# Shaping a minibinder against dephospho-CoA kinase

The target was dephospho-CoA kinase from the OM43 clade.

Target sequence: MLERKILIYGSIGSGKTTFSKEIFSGLPLFELDEINRNLIEPGNSGYIELKKIISAEYFDDDGHVNKKTLKVDLFNDNRLREKIENILHPLIFDELDKFIKGKDSYVVISPLVKTVLQKIKFDLKIKVVCNTNLQIKRVESRDNLEKNIIKKIIAYQENNYELVQPDFIFDSAGNLDVQLIKLKNIL

Starting binder: MTEEEIERFMRLARQMEEILRDLLDRIESSDGDGDGDSEAQRNLIFKAFMYFEYHFYLAVFFARS

Co-folded model of the target and the binder:
Amino acid sequence: MLERKILIYGSIGSGKTTFSKEIFSGLPLFELDEINRNLIEPGNSGYIELKKIISAEYFDDDGHVNKKTLKVDLFNDNRLREKIENILHPLIFDELDKFIKGKDSYVVISPLVKTVLQKIKFDLKIKVVCNTNLQIKRVESRDNLEKNIIKKIIAYQENNYELVQPDFIFDSAGNLDVQLIKLKNIL
Amino acid sequence: MTEEEIERFMRLARQMEEILRDLLDRIESSDGDGDGDSEAQRNLIFKAFMYFEYHFYLAVFFARS
């Protein structure tokens, strides 16, 4: 594999994480959702800071962050949202800074394309796509979200990606071997 | 969380980002003027995009169960 800084992005349910782990497993991988999930696990830095600032009602009987309770209030309570943002945003980007330090070659898998593009000059930007019906099915079963909500999330994310020019578009539902040959030609 | 609450949030976020995209397009279309004011304006608009990008990401991240 060439020594390169690679961005992999795509809307919810596109298969970007699976693609990255299958194709680029030999490179250091930073998967932003995985890091964020880890940060809010009991005992970790995000969890510790959240527990100081947000109400105990947002934690379940096991001590984990109660996502269901938080999501209800996140849309209606600007102060709560700002508190959580101010805690998690710096922490996730501190993890990104630690990850990239001293490395010439790596993969960043992120739905935050505008933010990471300001921070890192990537050699290669890969957009992962698939048909919308497949995305909806994947997300509905995985995340227990309603179809109409999933459609709106996809539309919003895709609109935001229009500012980004990918170097390669990978179809996660397409022929893998054909696309890998094409991808190797631009590496 | 109801479908209507999410729709309202996403409509407002989309409207804000459409305004920012429009402003960015106007700055980038203006005769290739690369003075310090244009660069500062572009940087502010990109910072605003980054704010709404993360804000939306956070809402989606916690909405997923």
């Amino acid at each position: 594999m060439l020594e390169r800084k690679i961005l992999i992005y795509g809307s919810i349910g596109s298969g970007k994480t699976t693609f990255s782990k299958e194709i680029f497993s030999g490179l250091p991988l930073f998967e932003l959702d995985e890091i964020n999930r880890n940060l809010i696990e009991p005992g970790n830095s995000g969890y510790i800071e959240l527990k100081k600032i947000i109400s105990a009602e947002y934690f379940d009987d096991d001590g984990h962050v109660n996502k269901k309770t938080l999501k209800v209030d996140l849309f209606n309570d600007n102060r709560l949202r700002e508190k959580i943002e101010n805690i998690l945003h710096p922490l996730i980007f501190d993890e990104l800074d630690k990850f990239i330090k001293g490395k010439d070659s790596y993969v960043v898998i992120s739905p935050l394309v505008k933010t990471v593009l300001q921070k890192i000059k990537f050699d290669l930007k890969i957009k992962v796509v698939c048909n919308t019906n497949l995305q909806i099915k994947r997300v509905e079963s995985r995340d227990n979200l309603e179809k109409n909500i999933i459609k709106k999330i996809i539309a919003y994310q895709e609109n935001n990606y229009e500012l980004v020019q990918p170097d390669f578009i990978f179809d996660s539902a397409g022929n893998l071997d054909v696309q890998l040959i094409k991808l190797k030609n631009i590496l | 969380m109801t479908e209507e609450e999410i729709e309202r949030f996403m409509r407002l976020a989309r409207q804000m980002e459409e305004i920012l995209r429009d402003l960015l397009d106007r700055i980038e279309s203006s005769d290739g003027d690369g003075d310090g004011d244009s660069e500062a304006q572009r940087n502010l608009i990109f910072k605003a995009f980054m704010y709404f990008e993360y804000h939306f990401y956070l809402a989606v991240f916690f909405a997923r169960s």

All structures and outcomes here are computed predictions, and none was tested experimentally.

## The binder's two helices and tail

The first candidate swapped binder isoleucine 6 to leucine, phenylalanine 9 to valine and phenylalanine 56 to tyrosine. Modeling suggested much looser binding than for the starting design. Ile6 and Phe9 had rested against target Phe75, and Phe56 against target Ile153 and Tyr156. The variant could not be placed reliably, leaving the cause unclear, and it was dropped.

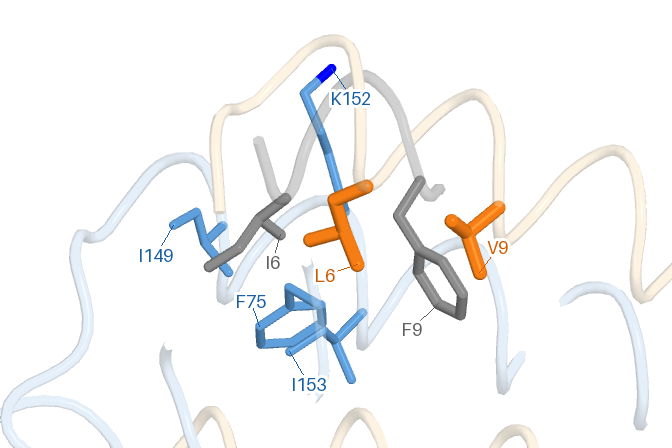
Isoleucine 6 to leucine and phenylalanine 9 to valine near target Phe75 and Ile149, with old side chains gray, new ones orange and target residues blue. The close-ups each come from a single predicted structure, whose polar contacts are dashed; a bond that most other predictions lack is treated as absent in the text.

Swapping glutamate 17 to leucine, arginine 21 to methionine and phenylalanine 62 to leucine seemed to hurt predicted binding badly. Glu17 had hydrogen-bonded to target Tyr156, while Phe62 had occupied a hydrophobic pocket formed by target Ile40, Leu70, Leu74, Ile84 and Leu88. Leucine may have fitted that pocket poorly, but no dependable structure emerged.

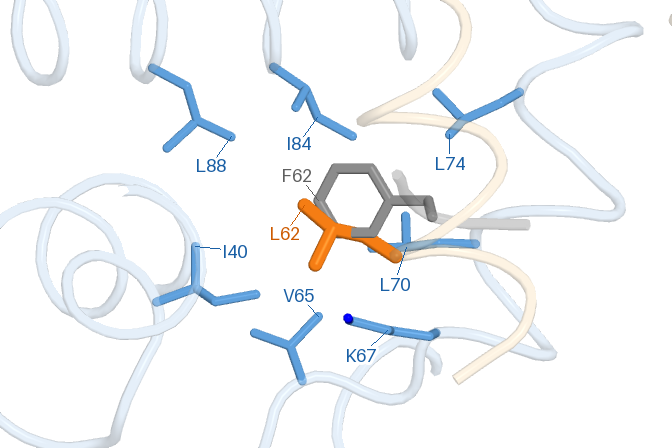
Phenylalanine 62 to leucine, overlaid on the earlier pose, with target Ile40, Leu70 and Leu74.

Phenylalanine 9 to leucine, leucine 58 to alanine and arginine 64 to leucine were expected to weaken binding greatly, so the starting design stood. The swaps shortened a side chain lying against target Ile84 and removed Arg64's salt bridges to target Asp33 and Asp143. Either loss could have mattered, although the new binding mode was uncertain.

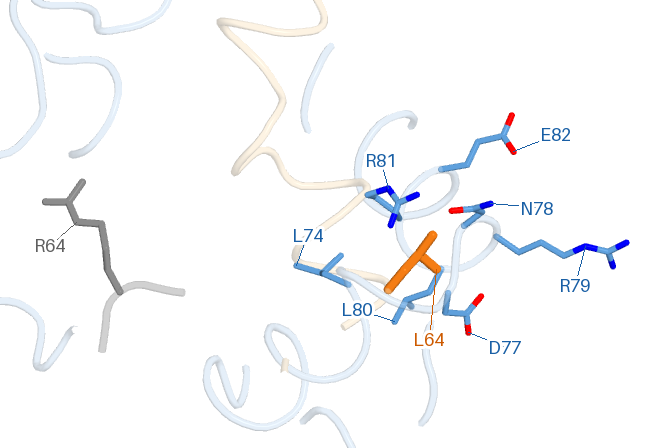
Arginine 64 to leucine, overlaid on the earlier pose, with target Leu74, Asp77 and Arg81.

Next to the starting design, the candidate with tyrosine 54 to phenylalanine, histidine 55 to glutamine and serine 65 to asparagine was predicted to bind better. Position 54 gave up a hydrogen bond to the backbone of target His89 but added target Phe93 to neighbors including Ile92 and Leu112, a setting that plausibly suited a nonpolar ring. Gln55 kept hydrogen bonds to target Arg81 and Glu85, and Asn65 bonded to the backbone of target Arg142. This became the best design so far.

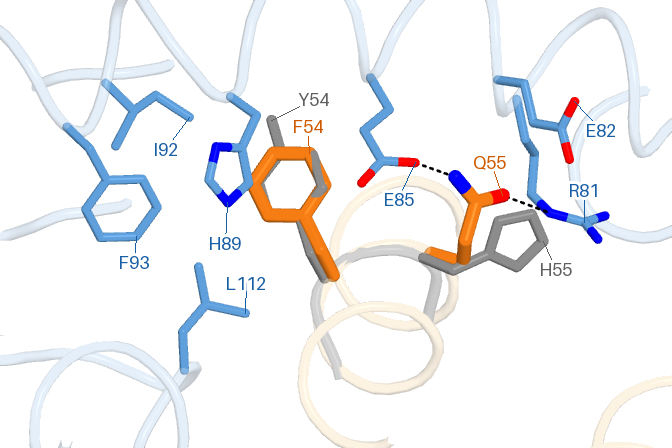
Tyrosine 54 to phenylalanine and histidine 55 to glutamine, with target Arg81, His89 and Phe93.

When phenylalanine 9 to isoleucine, methionine 50 to leucine and phenylalanine 56 to tyrosine were introduced, the modeled complex was weaker. Ile9 no longer reached target Arg81, nor Leu50 target Gln118. Tyr56 traded packing against target Ile153 for a hydrogen bond to its backbone, which apparently did not repay the losses.

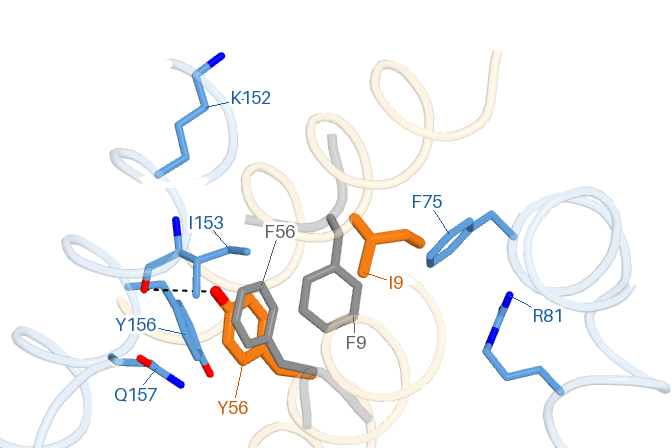
Phenylalanine 56 to tyrosine and phenylalanine 9 to isoleucine, with target Phe75, Ile153 and Tyr156.

## Around target Leu112 and Lys114

The prediction for phenylalanine 9 to tyrosine with glutamate 53 to lysine fell far below the best design so far. Glu53 had hydrogen-bonded to the backbone of target Val113, Lys114 and Thr115. A carboxylate accepts bonds from backbone amides, whereas lysine cannot, which may explain why no convincing complex formed.

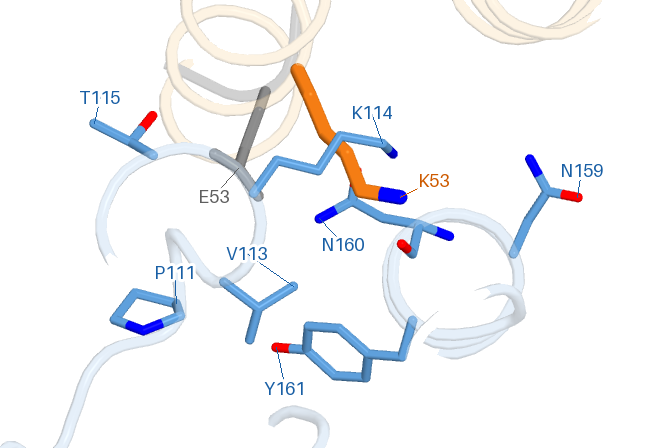
Glutamate 53 to lysine, overlaid on the earlier pose, with target Val113, Lys114 and Thr115.

Modeling suggested that threonine 2 to tryptophan, methionine 50 to threonine and phenylalanine 54 to threonine loosened binding greatly. Thr2 had made no lasting contact, but Met50 had lain along target Lys114, Thr115 and Gln118. The variant's placement was unreliable; short, polar threonines probably could not match methionine's reach or phenylalanine's bulk.

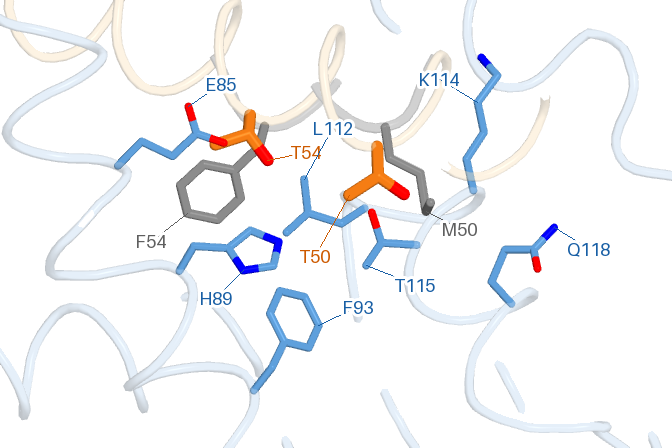
Phenylalanine 54 and methionine 50 to threonine, overlaid on the earlier pose, with target Phe93 and Lys114.

Isoleucine 6 to leucine, phenylalanine 54 to methionine and phenylalanine 61 to isoleucine appeared very harmful to computed binding, and the best design so far again stood. Leu6 lost target Lys152, and Met54 lost target Phe93. Phe61 had spread across target Asn36, Arg37, Ile40 and Lys67, whereas Ile61 met only target Asp33. Broad rings seemed to cover these surfaces better.

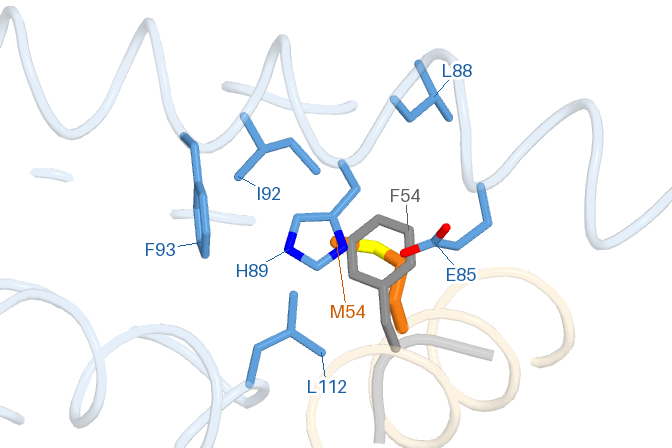
Phenylalanine 54 to methionine, with target His89, Phe93 and Leu112.

## The first binder helix and the end of the second

Isoleucine 6 to valine, methionine 10 to isoleucine and leucine 12 to glutamate were expected to strengthen binding, and all were carried forward. Val6 still touched target Phe75, Ile149 and Lys152, Ile10 still touched target Lys152 and Tyr156, and Glu12 had no stable partner on the target. Binder Arg14 gained packing against target Tyr156, but hydrogen bonds disappeared elsewhere, so the contacts did not clearly explain the gain.

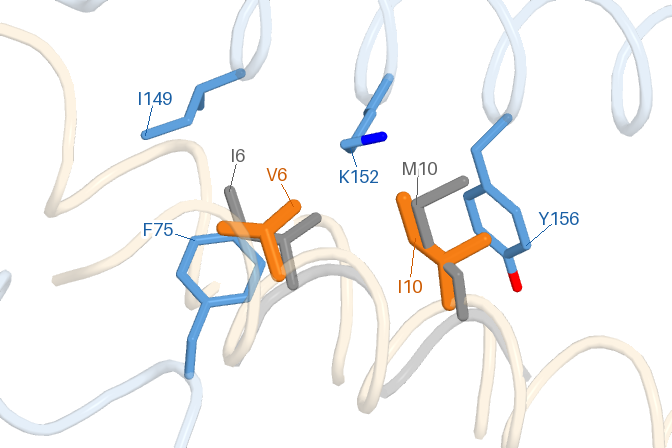
Isoleucine 6 to valine and methionine 10 to isoleucine, with target Phe75, Lys152 and Tyr156.

Next to the best design so far, a candidate with methionine 50 to tryptophan, alanine 59 to tryptophan and asparagine 65 to tyrosine was predicted to bind far worse. Trp50 kept its neighbors, but Trp59 lost target Leu74, perhaps being too bulky for alanine's place. Tyr65 abandoned hydrogen bonds to target Arg142 and Asp143 and lay against target Lys67 and Lys68.

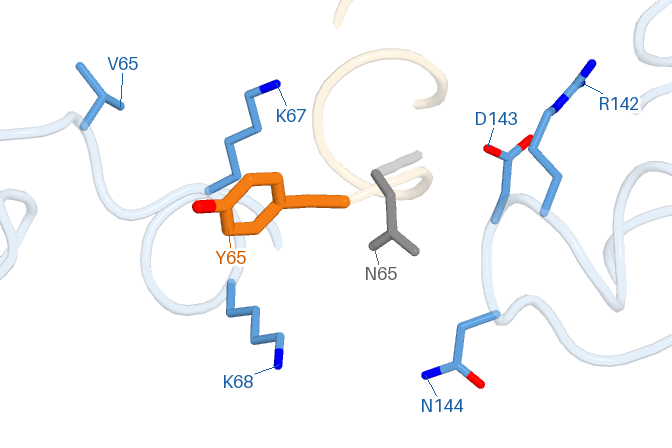
Asparagine 65 to tyrosine, with target Lys67, Lys68 and Asp143.

With glutamate 53 to aspartate and both phenylalanine 61 and phenylalanine 62 to tyrosine, the computed complex was much weaker. Its geometry was unresolved, but even conservative swaps carry costs: aspartate may have fallen short of the target backbone around Lys114, and Tyr62 would have brought a hydroxyl into a hydrophobic pocket.

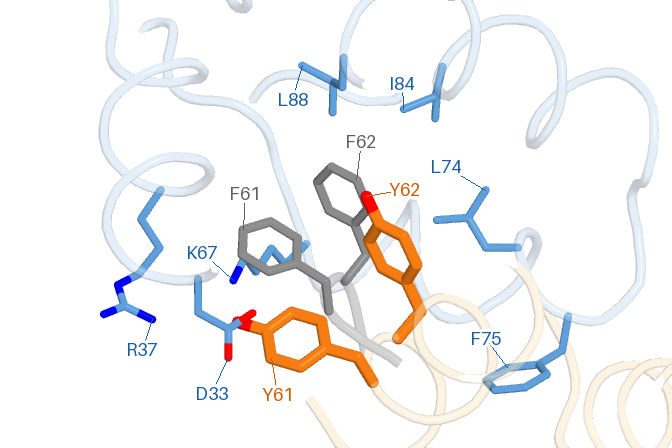
Phenylalanines 61 and 62 to tyrosine, overlaid on the earlier pose, with target Arg37, Lys67 and Leu74.

The prediction placed phenylalanine 54 to asparagine, alanine 59 to valine and phenylalanine 62 to glutamate far below the best design so far. No trustworthy arrangement was found. Polar groups had replaced rings in largely nonpolar sites, probably sacrificing packing, and valine may have crowded target Leu74 and Phe75.

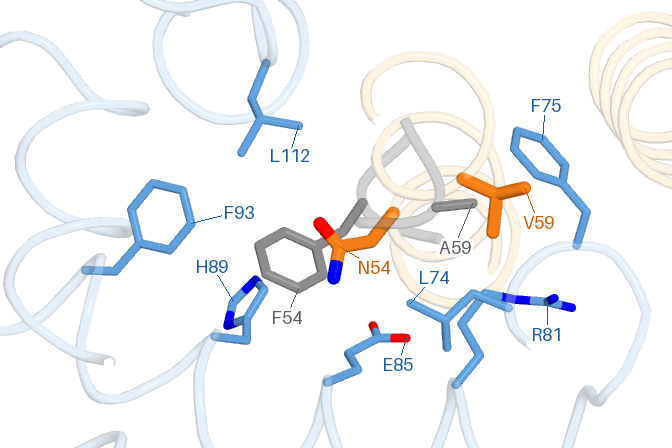
Phenylalanine 54 to asparagine and alanine 59 to valine, overlaid on the earlier pose, with target Phe75 and Phe93.

The modeled complex suggested that glutamate 7 to tyrosine and glutamate 17 to aspartate loosened binding sharply, and neither was kept. Tyr7 still touched target Lys152 but could not form the old salt bridge. The shorter Asp17 lost the hydrogen bond to target Tyr156 and only grazed target Lys114 and Asn159. Polar links from the first helix therefore seemed to matter too.

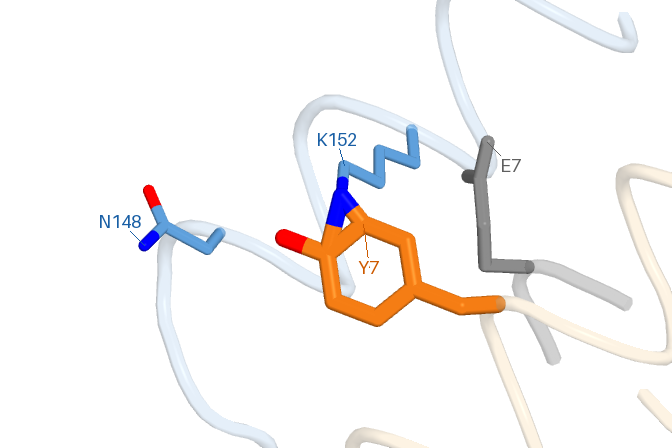
Glutamate 7 to tyrosine, with target Asn148 and Lys152.

## Patches near target Asp33, Leu74 and Ile149

Methionine 1 to isoleucine, valine 6 to leucine and tyrosine 57 to threonine seemed to damage predicted binding severely. Positions 1 and 6 kept their partners. Thr57 retained target Pro111 and Leu112 but lost packing with target Leu32 and hydrogen bonds to target Asp33 and Asn36, making it the likeliest, though unproven, cause.

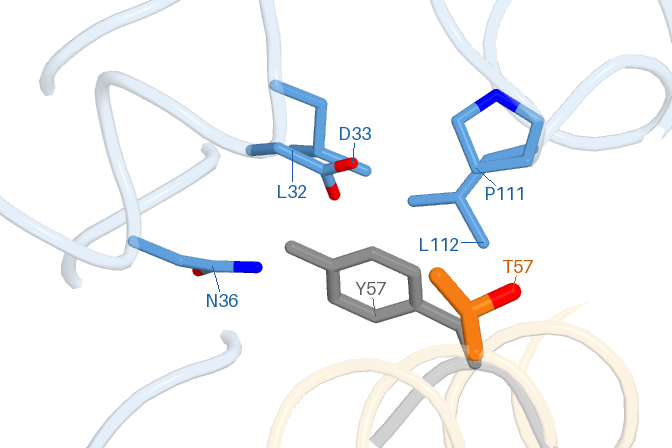
Tyrosine 57 to threonine, with target Leu32, Asp33 and Asn36.

Tyrosine 57 to threonine, phenylalanine 62 to tryptophan and arginine 64 to phenylalanine were expected to weaken binding greatly. Thr57 again lacked tyrosine's hydrogen bonds, and Trp62 gained target Val65 but lost target Leu88. Phe64 found hydrophobic neighbors in target Val139, Leu145 and Ile153 while forfeiting the salt bridges. The added packing apparently could not compensate.

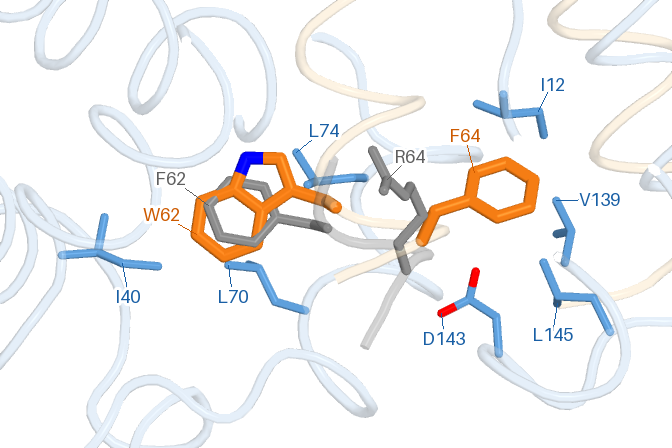
Phenylalanine 62 to tryptophan and arginine 64 to phenylalanine, with target Ile40, Leu74 and Asp143.

Compared with the best design so far, the candidate with arginine 21 to threonine and phenylalanine 62 to aspartate bound far worse in the prediction and was discarded. Arg21 had no persistent target contact by then. Although no reliable complex emerged, the cost of burying a charge in Phe62's pocket offered the simpler explanation.

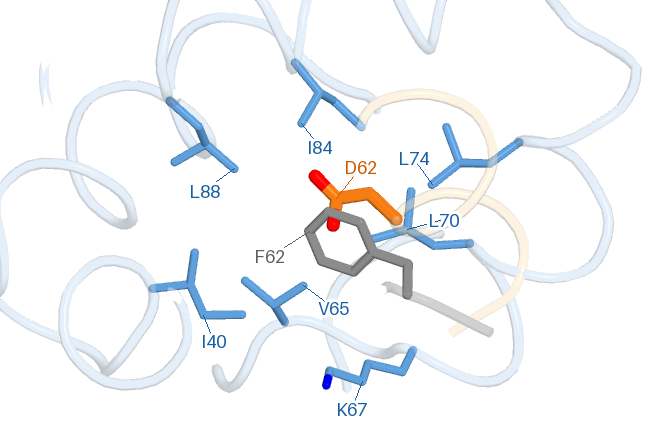
Phenylalanine 62 to aspartate, overlaid on the earlier pose, with target Leu70, Ile84 and Leu88.

When glutamate 3 to tyrosine and phenylalanine 52 to valine were introduced, the modeled complex was tighter, and both swaps were kept. Glu3 had formed a salt bridge with target Lys152 but sat near the like charge of target Glu146. Tyr3 lay against target Asn148, Ile149 and Lys152, plausibly relieving repulsion while adding packing. Val52 merely brushed target Tyr156, but its share could not be separated.

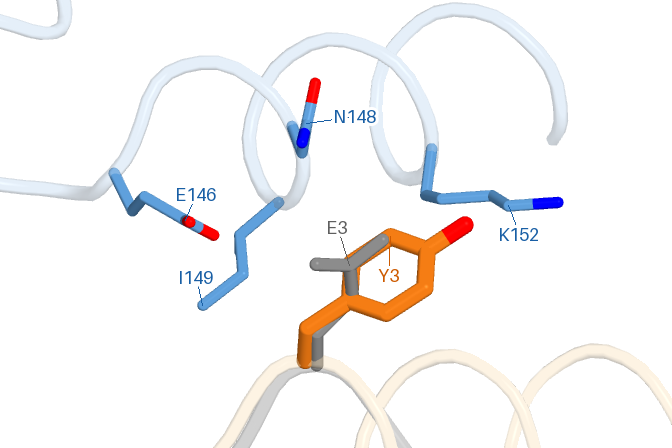
Glutamate 3 to tyrosine, with target Glu146, Ile149 and Lys152.

## The whole interface

This last candidate was the best overall, predicted to bind far better than the start. It had acquired Tyr3, Val6, Ile10, Glu12, Val52, Phe54, Gln55 and Asn65.

Final binder: MTYEEVERFIREARQMEEILRDLLDRIESSDGDGDGDSEAQRNLIFKAFMYVEFQFYLAVFFARN

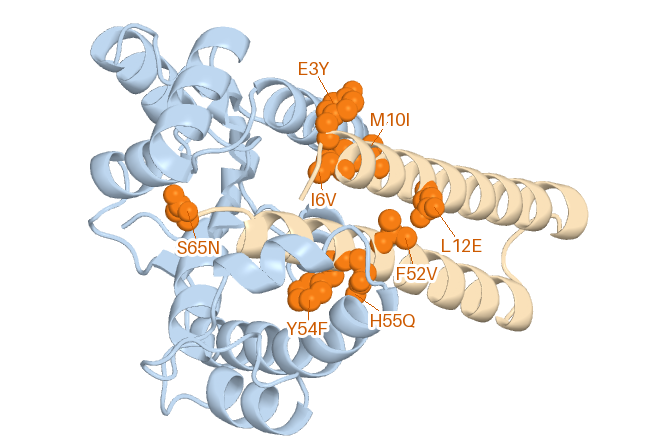
The final complex, with the target pale blue, the binder pale orange and changed side chains as orange spheres.

Because swaps always came in groups, preferences at single positions remain inferences. On the binder's second helix, the predictions favored phenylalanine at 54 and 62 for the hydrophobic sites, a broad ring at 61 and a small residue at 59. They also favored polar groups with enough reach: Glu53 for the target backbone around Lys114, Tyr57 for target Asp33 and Asn36, and Arg64 in the tail for target Asp33 and Asp143.

On the first helix, they favored Val6 and Phe9 against target Phe75, Ile10 and Glu17 against target Tyr156, and an uncharged ring at 3 near target Glu146. They argued against shrinking the interface rings, placing polar or charged groups in the pocket at 62, shortening Glu53 or reversing its charge, and trading Arg64's salt bridges for hydrophobic bulk.